# Side-chain edits in a minibinder against glycine cleavage system protein H

The target was glycine cleavage system protein H from a Candidatus Bathyarchaeota archaeon.

Target sequence: MVKIDEYDFPDDLYYTSDHLWIRVEDDKFRVGLDDFGAKAAGKILIVRFKPANSKIEAKKPFGTVESAKWVSGLTLPFTCTIIEVNEALKKKPSLINEDPYNQGWMIVVKPEDINAALKTLYHGESLASWAREDIKKRLKK

Starting binder sequence: PDAEREDAIFRVFERLAQDQFAFRFGGPDGEIFARAYRRFLRLQLENDDEEEVRAAFRSLLAEFPEDEVAILARIAERLAQ

Here is the predicted structure of the unmutated complex.
């Protein structure tokens, strides 16, 4: 577990620069919003995802997230196909805030090229240095 | 005329959507921005083709009062800097 300020980053996960976590599950990735992203957004009120079997091009939205003060698109830095969406988030989107790394997962995807996708992500030793600097920038601004 | 302004707004919204910036809206102008931006994100999510999104966005802006579109254009111009 990498801990920076009050934010937790499980170190067995990969991370996008936009604070999405990725758990590698065989040939698929499980994706959710990390602890910093969930706390920064505030209580999540609505989420929307493209349906299963949708092809998502790199940097094109796979979903949207809304809170009282914030609205954003959700993107991944790699091309993939959605295999599954978390239907529980339709009824209780705040699971993203309450349990970001377990019940708050958003989608499961199959990347077009697993090895290329992993190269776009932070993990291991690069995780702590990236997260520390990124959080510093976002909170100062 | 209106097409140039609409395209300028579209380009800014498209850029904001790609970077997942923490954009916080406040005040009456911010509420107008949030209303338009929320609908833009839904258009992007529902349509796979950028030209279809652009066309749908122009139709969306036609639903807004002219004074609100002017506010969106001013905000977009500032954000484009």
């Amino acid at each position: 577990m990498v801990k920076i300020d009050e934010y937790d980053f499980p170190d067995d996960l990969y991370y996008t620069s936009d604070h999405l976590w990725i758990r590698v599950e065989d040939d698929k990735f499980r994706v959710g919003l990390d602890d910093f992203g969930a706390k920064a957004a505030g209580k999540i009120l609505i989420v929307r995802f493209k349906p299963a079997n949708s092809k998502i091009e790199a940097k094109k939205p796979f979903g949207t997230v809304e809170s009282a003060k914030w609205v954003s698109g959700l993107t991944l830095p790699f091309t993939c196909t959605i295999i599954e969406v978390n239907e529980a988030l339709k009824k209780k989107p705040s699971l993203i805030n309450e349990d970001p790394y377990n019940q708050g997962w958003m989608i499961v995807v199959k990347p077009e090229d697993i090895n290329a996708a992993l190269k776009t992500l932070y993990h291991g030793e690069s995780l702590a240095s990236w997260a520390r600097e990124d959080i510093k920038k976002r909170l100062k601004k | 005329p209106d097409a140039e302004r609409e395209d300028a707004i579209f380009r800014v919204f498209e850029r904001l959507a790609q970077d997942q910036f923490a954009f916080r809206f406040g005040g009456p102008d911010g509420e107008i921005f949030a209303r338009a931006y929320r609908r833009f994100l839904r258009l992007q999510l529902e349509n796979d083709d950028e030209e279809e999104v652009r066309a749908a966005f122009r139709s969306l802006l036609a639903e807004f009062p002219e004074d609100e579109v002017a506010i969106l254009a001013r905000i977009a111009e500032r954000l484009a800097q």

Every structure and binding outcome described here came from computation rather than experiment.

## Round 1

With valine in place of Phe21 and arginine in place of Tyr37, predicted binding deteriorated. In the starting design, binder loop residue Phe21 had grazed target Trp70 and Ser72, while Tyr37, on the binder's second helix, had rested against target Val71. The variant could not be placed reliably, and neither edit could be singled out. The starting design remained the incumbent.

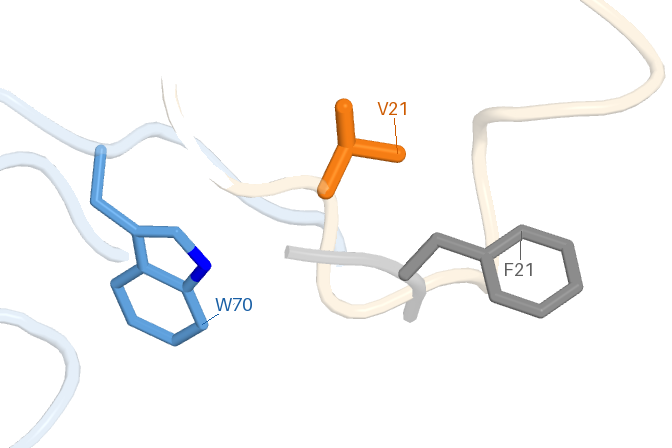
Valine in place of binder Phe21 near target Trp70, with the old side chain gray, the new one orange and the target blue. Only one of the repeated predictions is pictured each time, with dashes for its possible hydrogen bonds; only those that persist from model to model count as bonds in the text.

## Round 2

Aspartate in place of Arg42 probably made no difference to binding. On the second helix, Arg42 had lain against target Arg48, bringing positive charges together. Aspartate formed a salt bridge there instead, and binder Glu46 also paired with Arg48. The better charge match brought no clear predicted gain, and the edit was set aside.

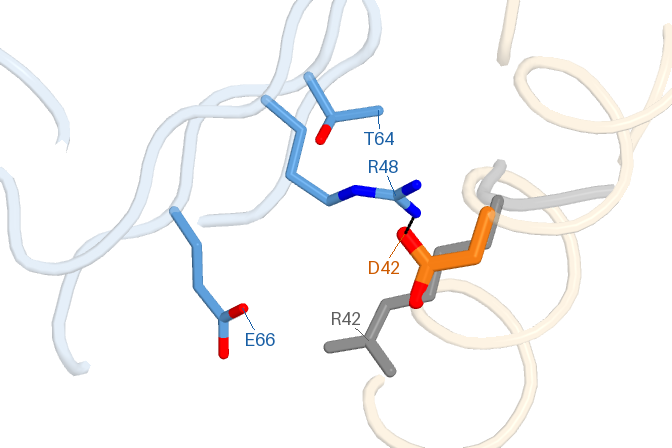
Aspartate in place of binder Arg42, with target Arg48, Thr64 and Glu66.

## Round 3

Lysine in place of Phe25, together with aspartate in place of Arg42, raised predicted affinity. Binder loop residue Phe25 had only brushed target Lys69 and Val71. Lysine lay along target Glu66, Lys69 and Trp70, formed a salt bridge with Glu66 and hydrogen-bonded to the backbone of Ser67, while its own backbone bonded to that of Lys69. Binder Phe21 also gained packing against target Ala41, Val65 and Ser72.

Asp42 had been neutral alone and here scarcely reached target Arg48, so the gain likely came from lysine, whose long chain and charged tip suited this patch. Both edits entered the incumbent.

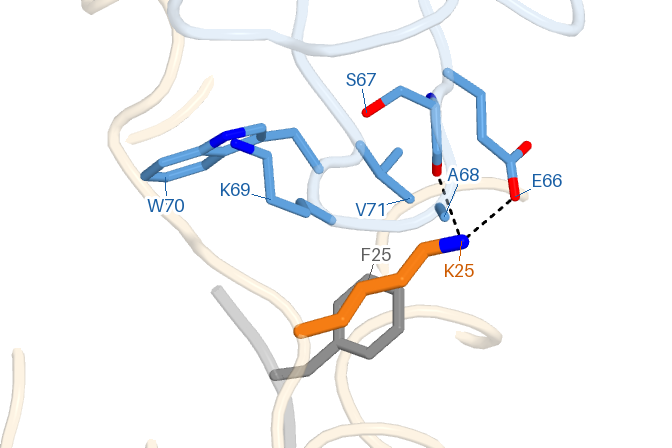
Lysine in place of binder Phe25, with target Glu66 through Val71.

## Round 4

With glycine in place of Leu41, the binder was predicted to bind far more weakly. Leu41, on the second helix, had packed against Thr64, Ser72 and Gly73 on the target's strands, and without it no dependable complex emerged. Glycine presumably left that surface uncovered and may also have loosened the helix. The incumbent was kept.

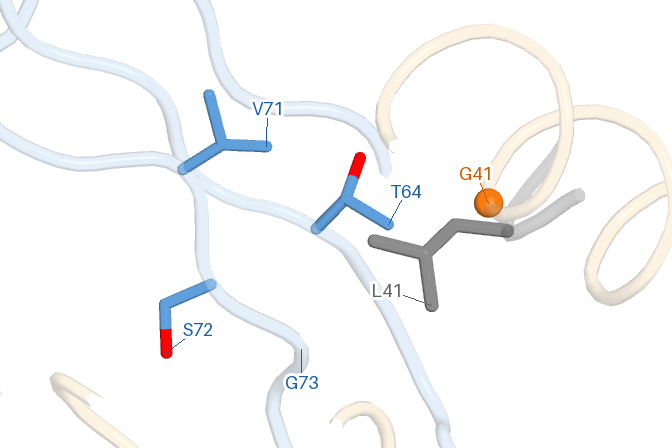
Glycine in place of binder Leu41, with target Thr64, Val71, Ser72 and Gly73.

## Round 5

Histidine in place of Leu41, combined with tyrosine in place of Leu45, probably made a much worse binder. A helical turn from Leu41, binder Leu45 had covered target Lys50 and Pro61 through Thr64. The variant had no trustworthy bound arrangement. Rigid, partly polar rings may have fitted poorly where the leucines had been, although their separate effects were unresolved. Both edits were discarded.

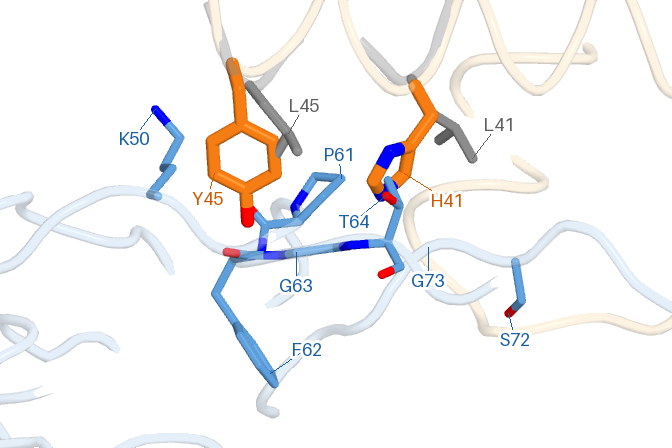
Histidine and tyrosine in place of binder Leu41 and Leu45, overlaid on the earlier pose, with target Lys50, Pro61 through Thr64, Ser72 and Gly73.

## Round 6

With tyrosine in place of Leu41, predicted binding deteriorated sharply. Leucine's packing against target Thr64, Ser72 and Gly73 gave way to an uncertain placement of the whole binder. Since both removing and enlarging this side chain were costly, the site appeared to need a close fit in size and shape. Leucine stayed.

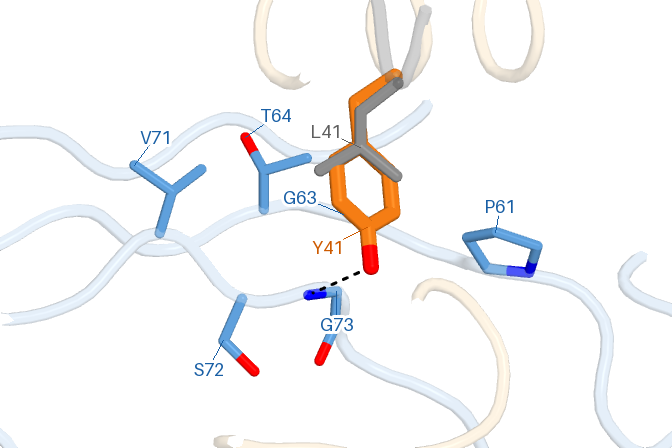
Tyrosine in place of binder Leu41, with target Pro61, Gly63, Thr64 and Val71 through Gly73.

## Round 7

Glutamine in place of Asp48 probably left binding unchanged. Binder Asp48, in the loop after the second helix, had formed a salt bridge with target Lys50, whereas glutamine made only glancing contact with Lys50 and Lys55. The bridge seemed dispensable, as charge pairs exposed to water often are. The incumbent kept aspartate.

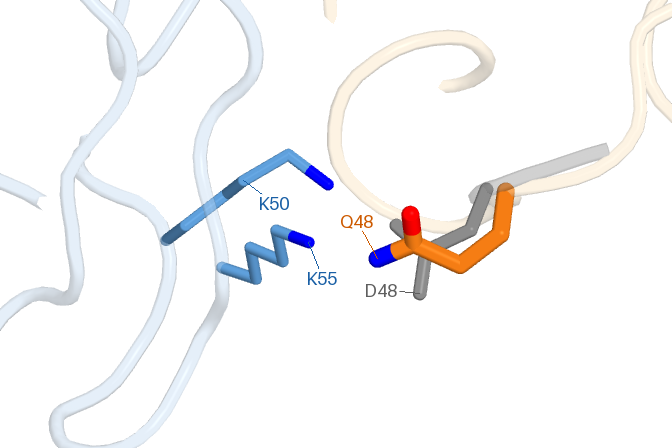
Glutamine in place of binder Asp48, with target Lys50 and Lys55.

## Round 8

Histidine in place of Arg24, together with phenylalanine in place of Leu41, lowered predicted affinity. Binder loop residue Arg24 had leaned on target Trp70, close to the like charge of Lys69, and histidine packed against both. Phe41 kept leucine's contact with target Thr64 but lay toward Pro61, Phe62 and Gly63 instead of Ser72 and Gly73. Binder Gln44 lost target Pro61, and binder Phe21 lost target Val65 and Ser72.

A poorly fitting ring at position 41 would agree with the earlier rounds, but histidine may have contributed. Neither edit was kept.

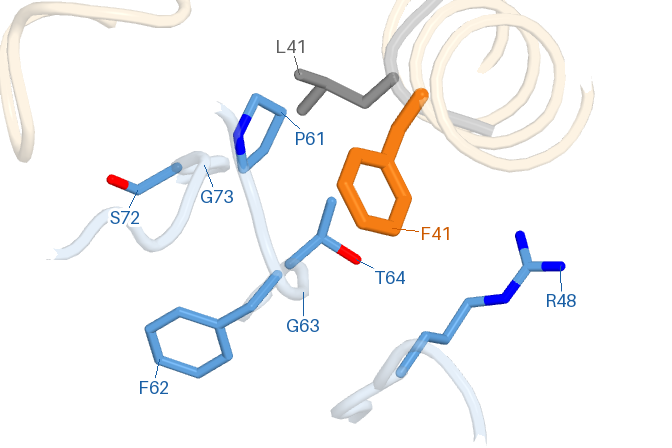
Phenylalanine in place of binder Leu41, with target Arg48, Pro61 through Thr64, Ser72 and Gly73.

## Round 9

With glutamate in place of Lys25 and arginine in place of Tyr37, the modelled binder held the target far more weakly. Glu25 retained none of lysine's contacts, plausibly because it was repelled by target Glu66. Arg37 exchanged tyrosine's packing on target Val71 for a hydrogen bond to its backbone, and contacts shifted around binder residues 18 to 21. Arg37 had also been present in the weaker variant of round 1, so the charge reversal could not take all the blame. The incumbent stood.

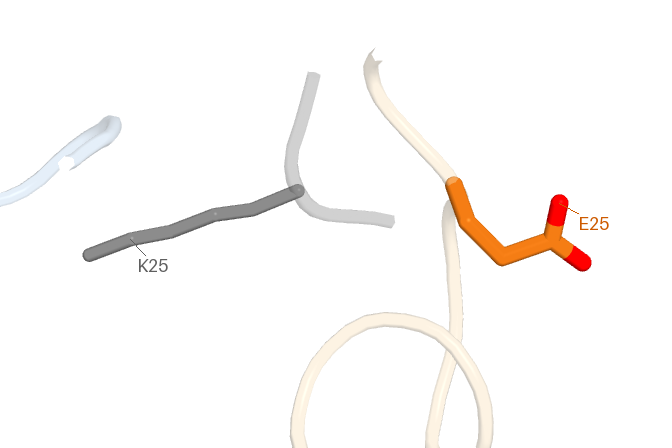
Glutamate in place of binder Lys25, with the old binder overlaid on the new pose and no target residue near enough to draw.

## Round 10

Methionine in place of Gln44 probably made a better binder. At this position on the second helix, both side chains packed against target Pro61, so the contacts alone did not explain the gain. Methionine's flexible, nonpolar chain may have suited the proline ring better than a polar amide did. The edit was carried into the incumbent.

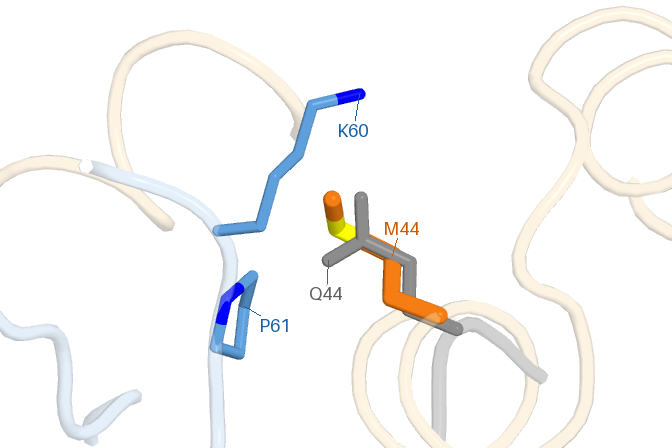
Methionine in place of binder Gln44, with target Lys60 and Pro61.

## Round 11

With glutamate in place of Gln18, predicted binding remained comparable. At this position on the binder's first helix, either residue merely skimmed target Asp18, Lys59 and Thr75. The added charge found no firm partner, and the edit was not adopted.

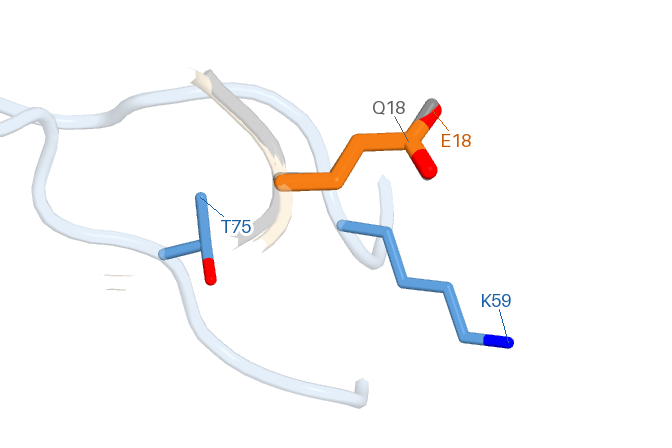
Glutamate in place of binder Gln18, with target Lys59 and Thr75.

## Round 12

Proline in place of Gln20, with phenylalanine in place of Lys25, probably impaired binding severely. Binder loop residue Gln20 had packed against target Asp18 and Leu74 and hydrogen-bonded to the Asp18 backbone. Proline kept only the Asp18 packing, while its backbone bonded to target Arg138. Phe25 lay against target Lys69, Trp70 and Val71, but lysine's salt bridge and hydrogen bonds were gone.

Undoing the lysine of round 3 was a likely cause, though proline could also have constrained the loop unfavorably. Both edits were dropped.

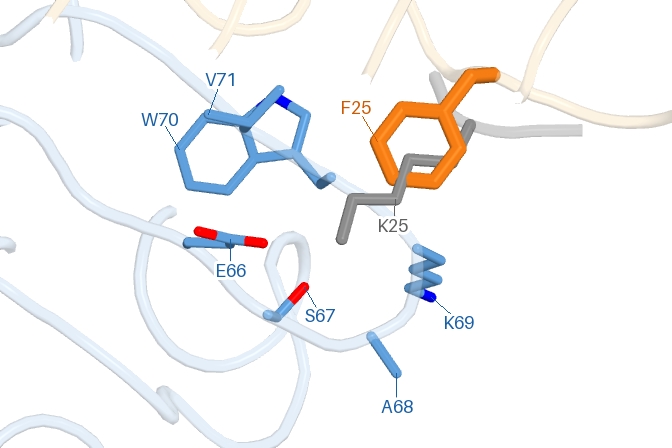
Phenylalanine in place of binder Lys25, with target Glu66 through Val71.

## Round 13

Glycine in place of Gln20, together with valine in place of Phe23, raised predicted affinity. Gly20 gave up glutamine's contacts with target Asp18 and Leu74, and its backbone hydrogen-bonded to target Ser72. Where Phe23 had only grazed target Lys69 through Val71, Val23 formed a main-chain hydrogen bond with the Val71 backbone. Binder Ala22 took over from Phe21 against target Trp70, binder Gln18 settled on target Lys59, and binder Tyr37 left Val71.

Glycine's flexibility and valine's preference for an extended backbone may have let the loop align with the target strand. The edits were not tried separately, and both joined the incumbent.

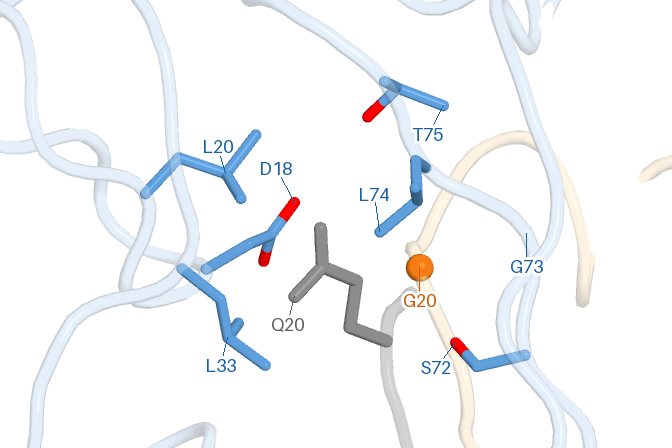
Glycine in place of binder Gln20, with target residues including Asp18 and Ser72 through Thr75.

## Round 14

With serine in place of Asp2 and leucine in place of Ala8, the binder was predicted to bind about as strongly as before. Both positions lay on the first helix and had no lasting contact with the target in either design. The incumbent was unchanged.

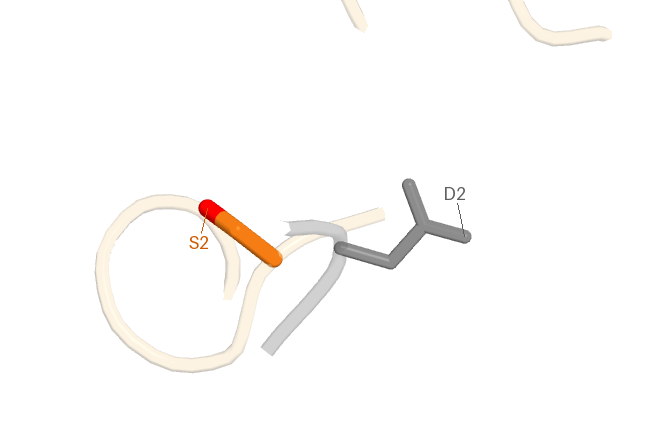
Serine in place of binder Asp2, with no target residue near enough to draw.

## Round 15

Glutamate in place of both Gln18 and Phe21 was probably a neutral change. Binder Glu18 traded packing against target Lys59 for a salt bridge with Lys60, to no evident benefit. Binder Glu21, like the phenylalanine before it, made only slight contact with target Val71 and Ser72. Neither edit was retained.

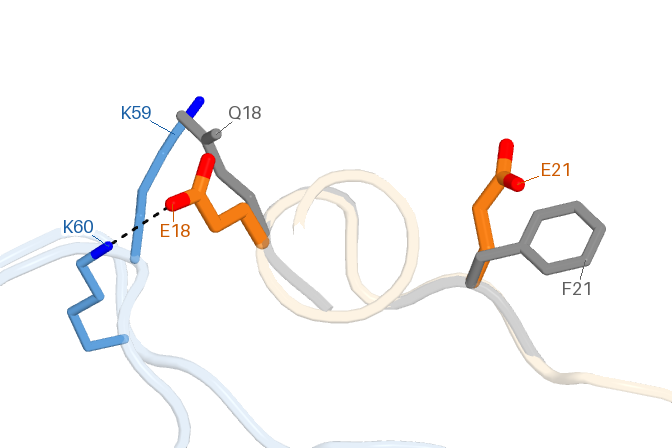
Glutamate in place of binder Gln18 and Phe21, with target Lys59 and Lys60.

## Round 16

With glutamate in place of Phe21 alone, predicted binding remained comparable. Contact with target Val71 and Ser72 stayed marginal. Tolerance of so different a side chain suggested that the ring contributed little in the rearranged loop. The incumbent kept phenylalanine.

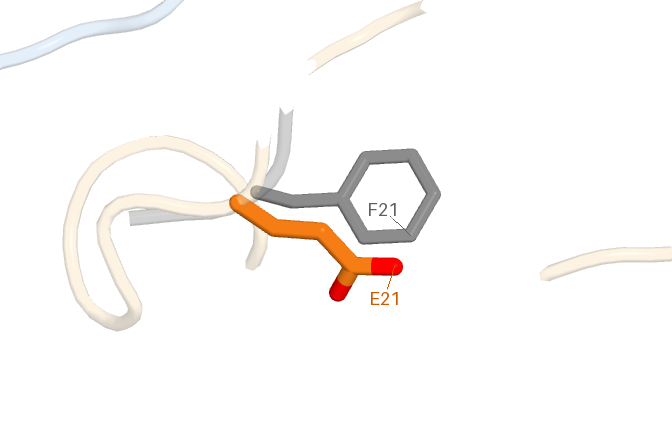
Glutamate in place of binder Phe21, with no target residue close enough to show.

## Round 17

Glutamate in place of Phe21, with phenylalanine in place of Asn47, probably had little effect on binding. Position 21 again just skirted target Val71 and Ser72, and binder loop position 47 stayed clear of the target with either residue. Binder Leu45 gained packing against target Thr64, while binder Glu46 lost its packing and salt bridge with target Arg48. The edits were not carried forward.

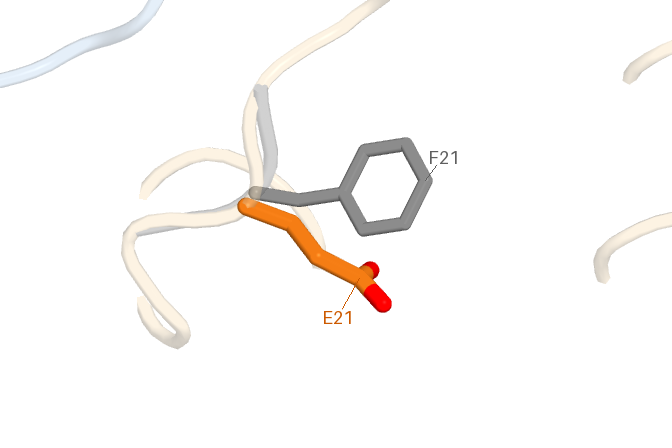
Glutamate in place of binder Phe21, with no target residue within drawing range.

## Round 18

Arginine in place of Glu31, together with phenylalanine in place of Asn47, kept predicted affinity about the same. Neither position 31, on the second helix, nor position 47 engaged the target before or after. Again binder Leu45 gained target Thr64 and binder Glu46 lost target Arg48, suggesting that this exchange followed from the shared Phe47 edit. The incumbent was retained.

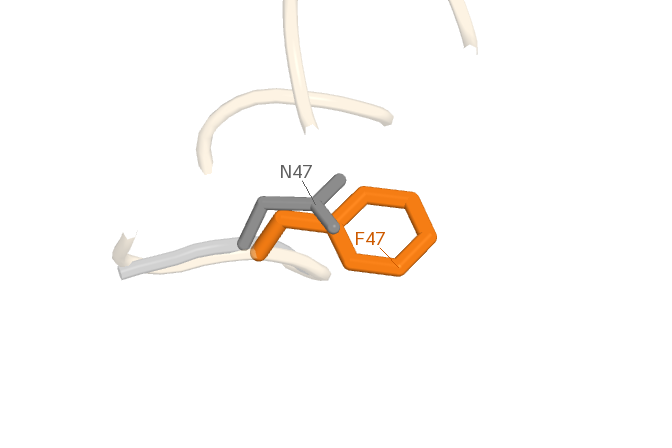
Phenylalanine in place of binder Asn47, with no target residue near enough to draw.

## The final design and what the predictions favored

The best design was the incumbent from round 13, carrying Gly20, Val23, Lys25, Asp42 and Met44. It was predicted to bind far better than the starting design, with a confidently modelled interface.

Final binder sequence: PDAEREDAIFRVFERLAQDGFAVRKGGPDGEIFARAYRRFLDLMLENDDEEEVRAAFRSLLAEFPEDEVAILARIAERLAQ

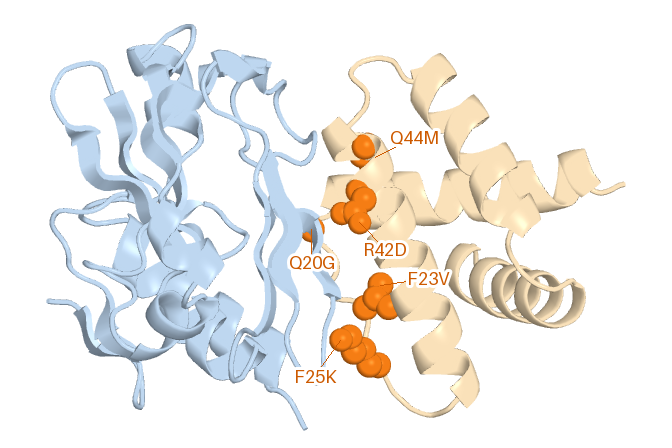
The final complex, with the target pale blue, the binder pale orange and the side chains that differ from the start as orange spheres.

The predictions favored a binder loop that ran closely along target Lys69 through Ser72, hydrogen-bonding through its backbone at positions 20, 23 and 25. Glycine at 20 and valine at 23 were favored as a pair. Position 25 did best with lysine, which reached target Glu66 and the Ser67 backbone, while binder Ala22 and Arg24 rested on target Trp70.

On the second helix, the predictions favored nonpolar, nonaromatic side chains: Leu41 against target Thr64 and Gly73, Met44 against Pro61, and Leu45 across Pro61 through Gly63. Binder Asp42, Glu46 and Asp48 formed salt bridges with target Arg48 or Lys50, but making or losing such a bridge changed predicted binding little. The edits tried at binder positions 2, 8, 18, 31 and 47 were also tolerated, as was glutamate at 21.

The clearest thing to avoid was replacing binder Leu41, whether with glycine or with a ring. The predictions also disfavored variants carrying glutamate or phenylalanine at 25, proline at 20, histidine at 24, valine at 21, arginine at 37 or tyrosine at 45, although each of these was introduced only alongside another edit.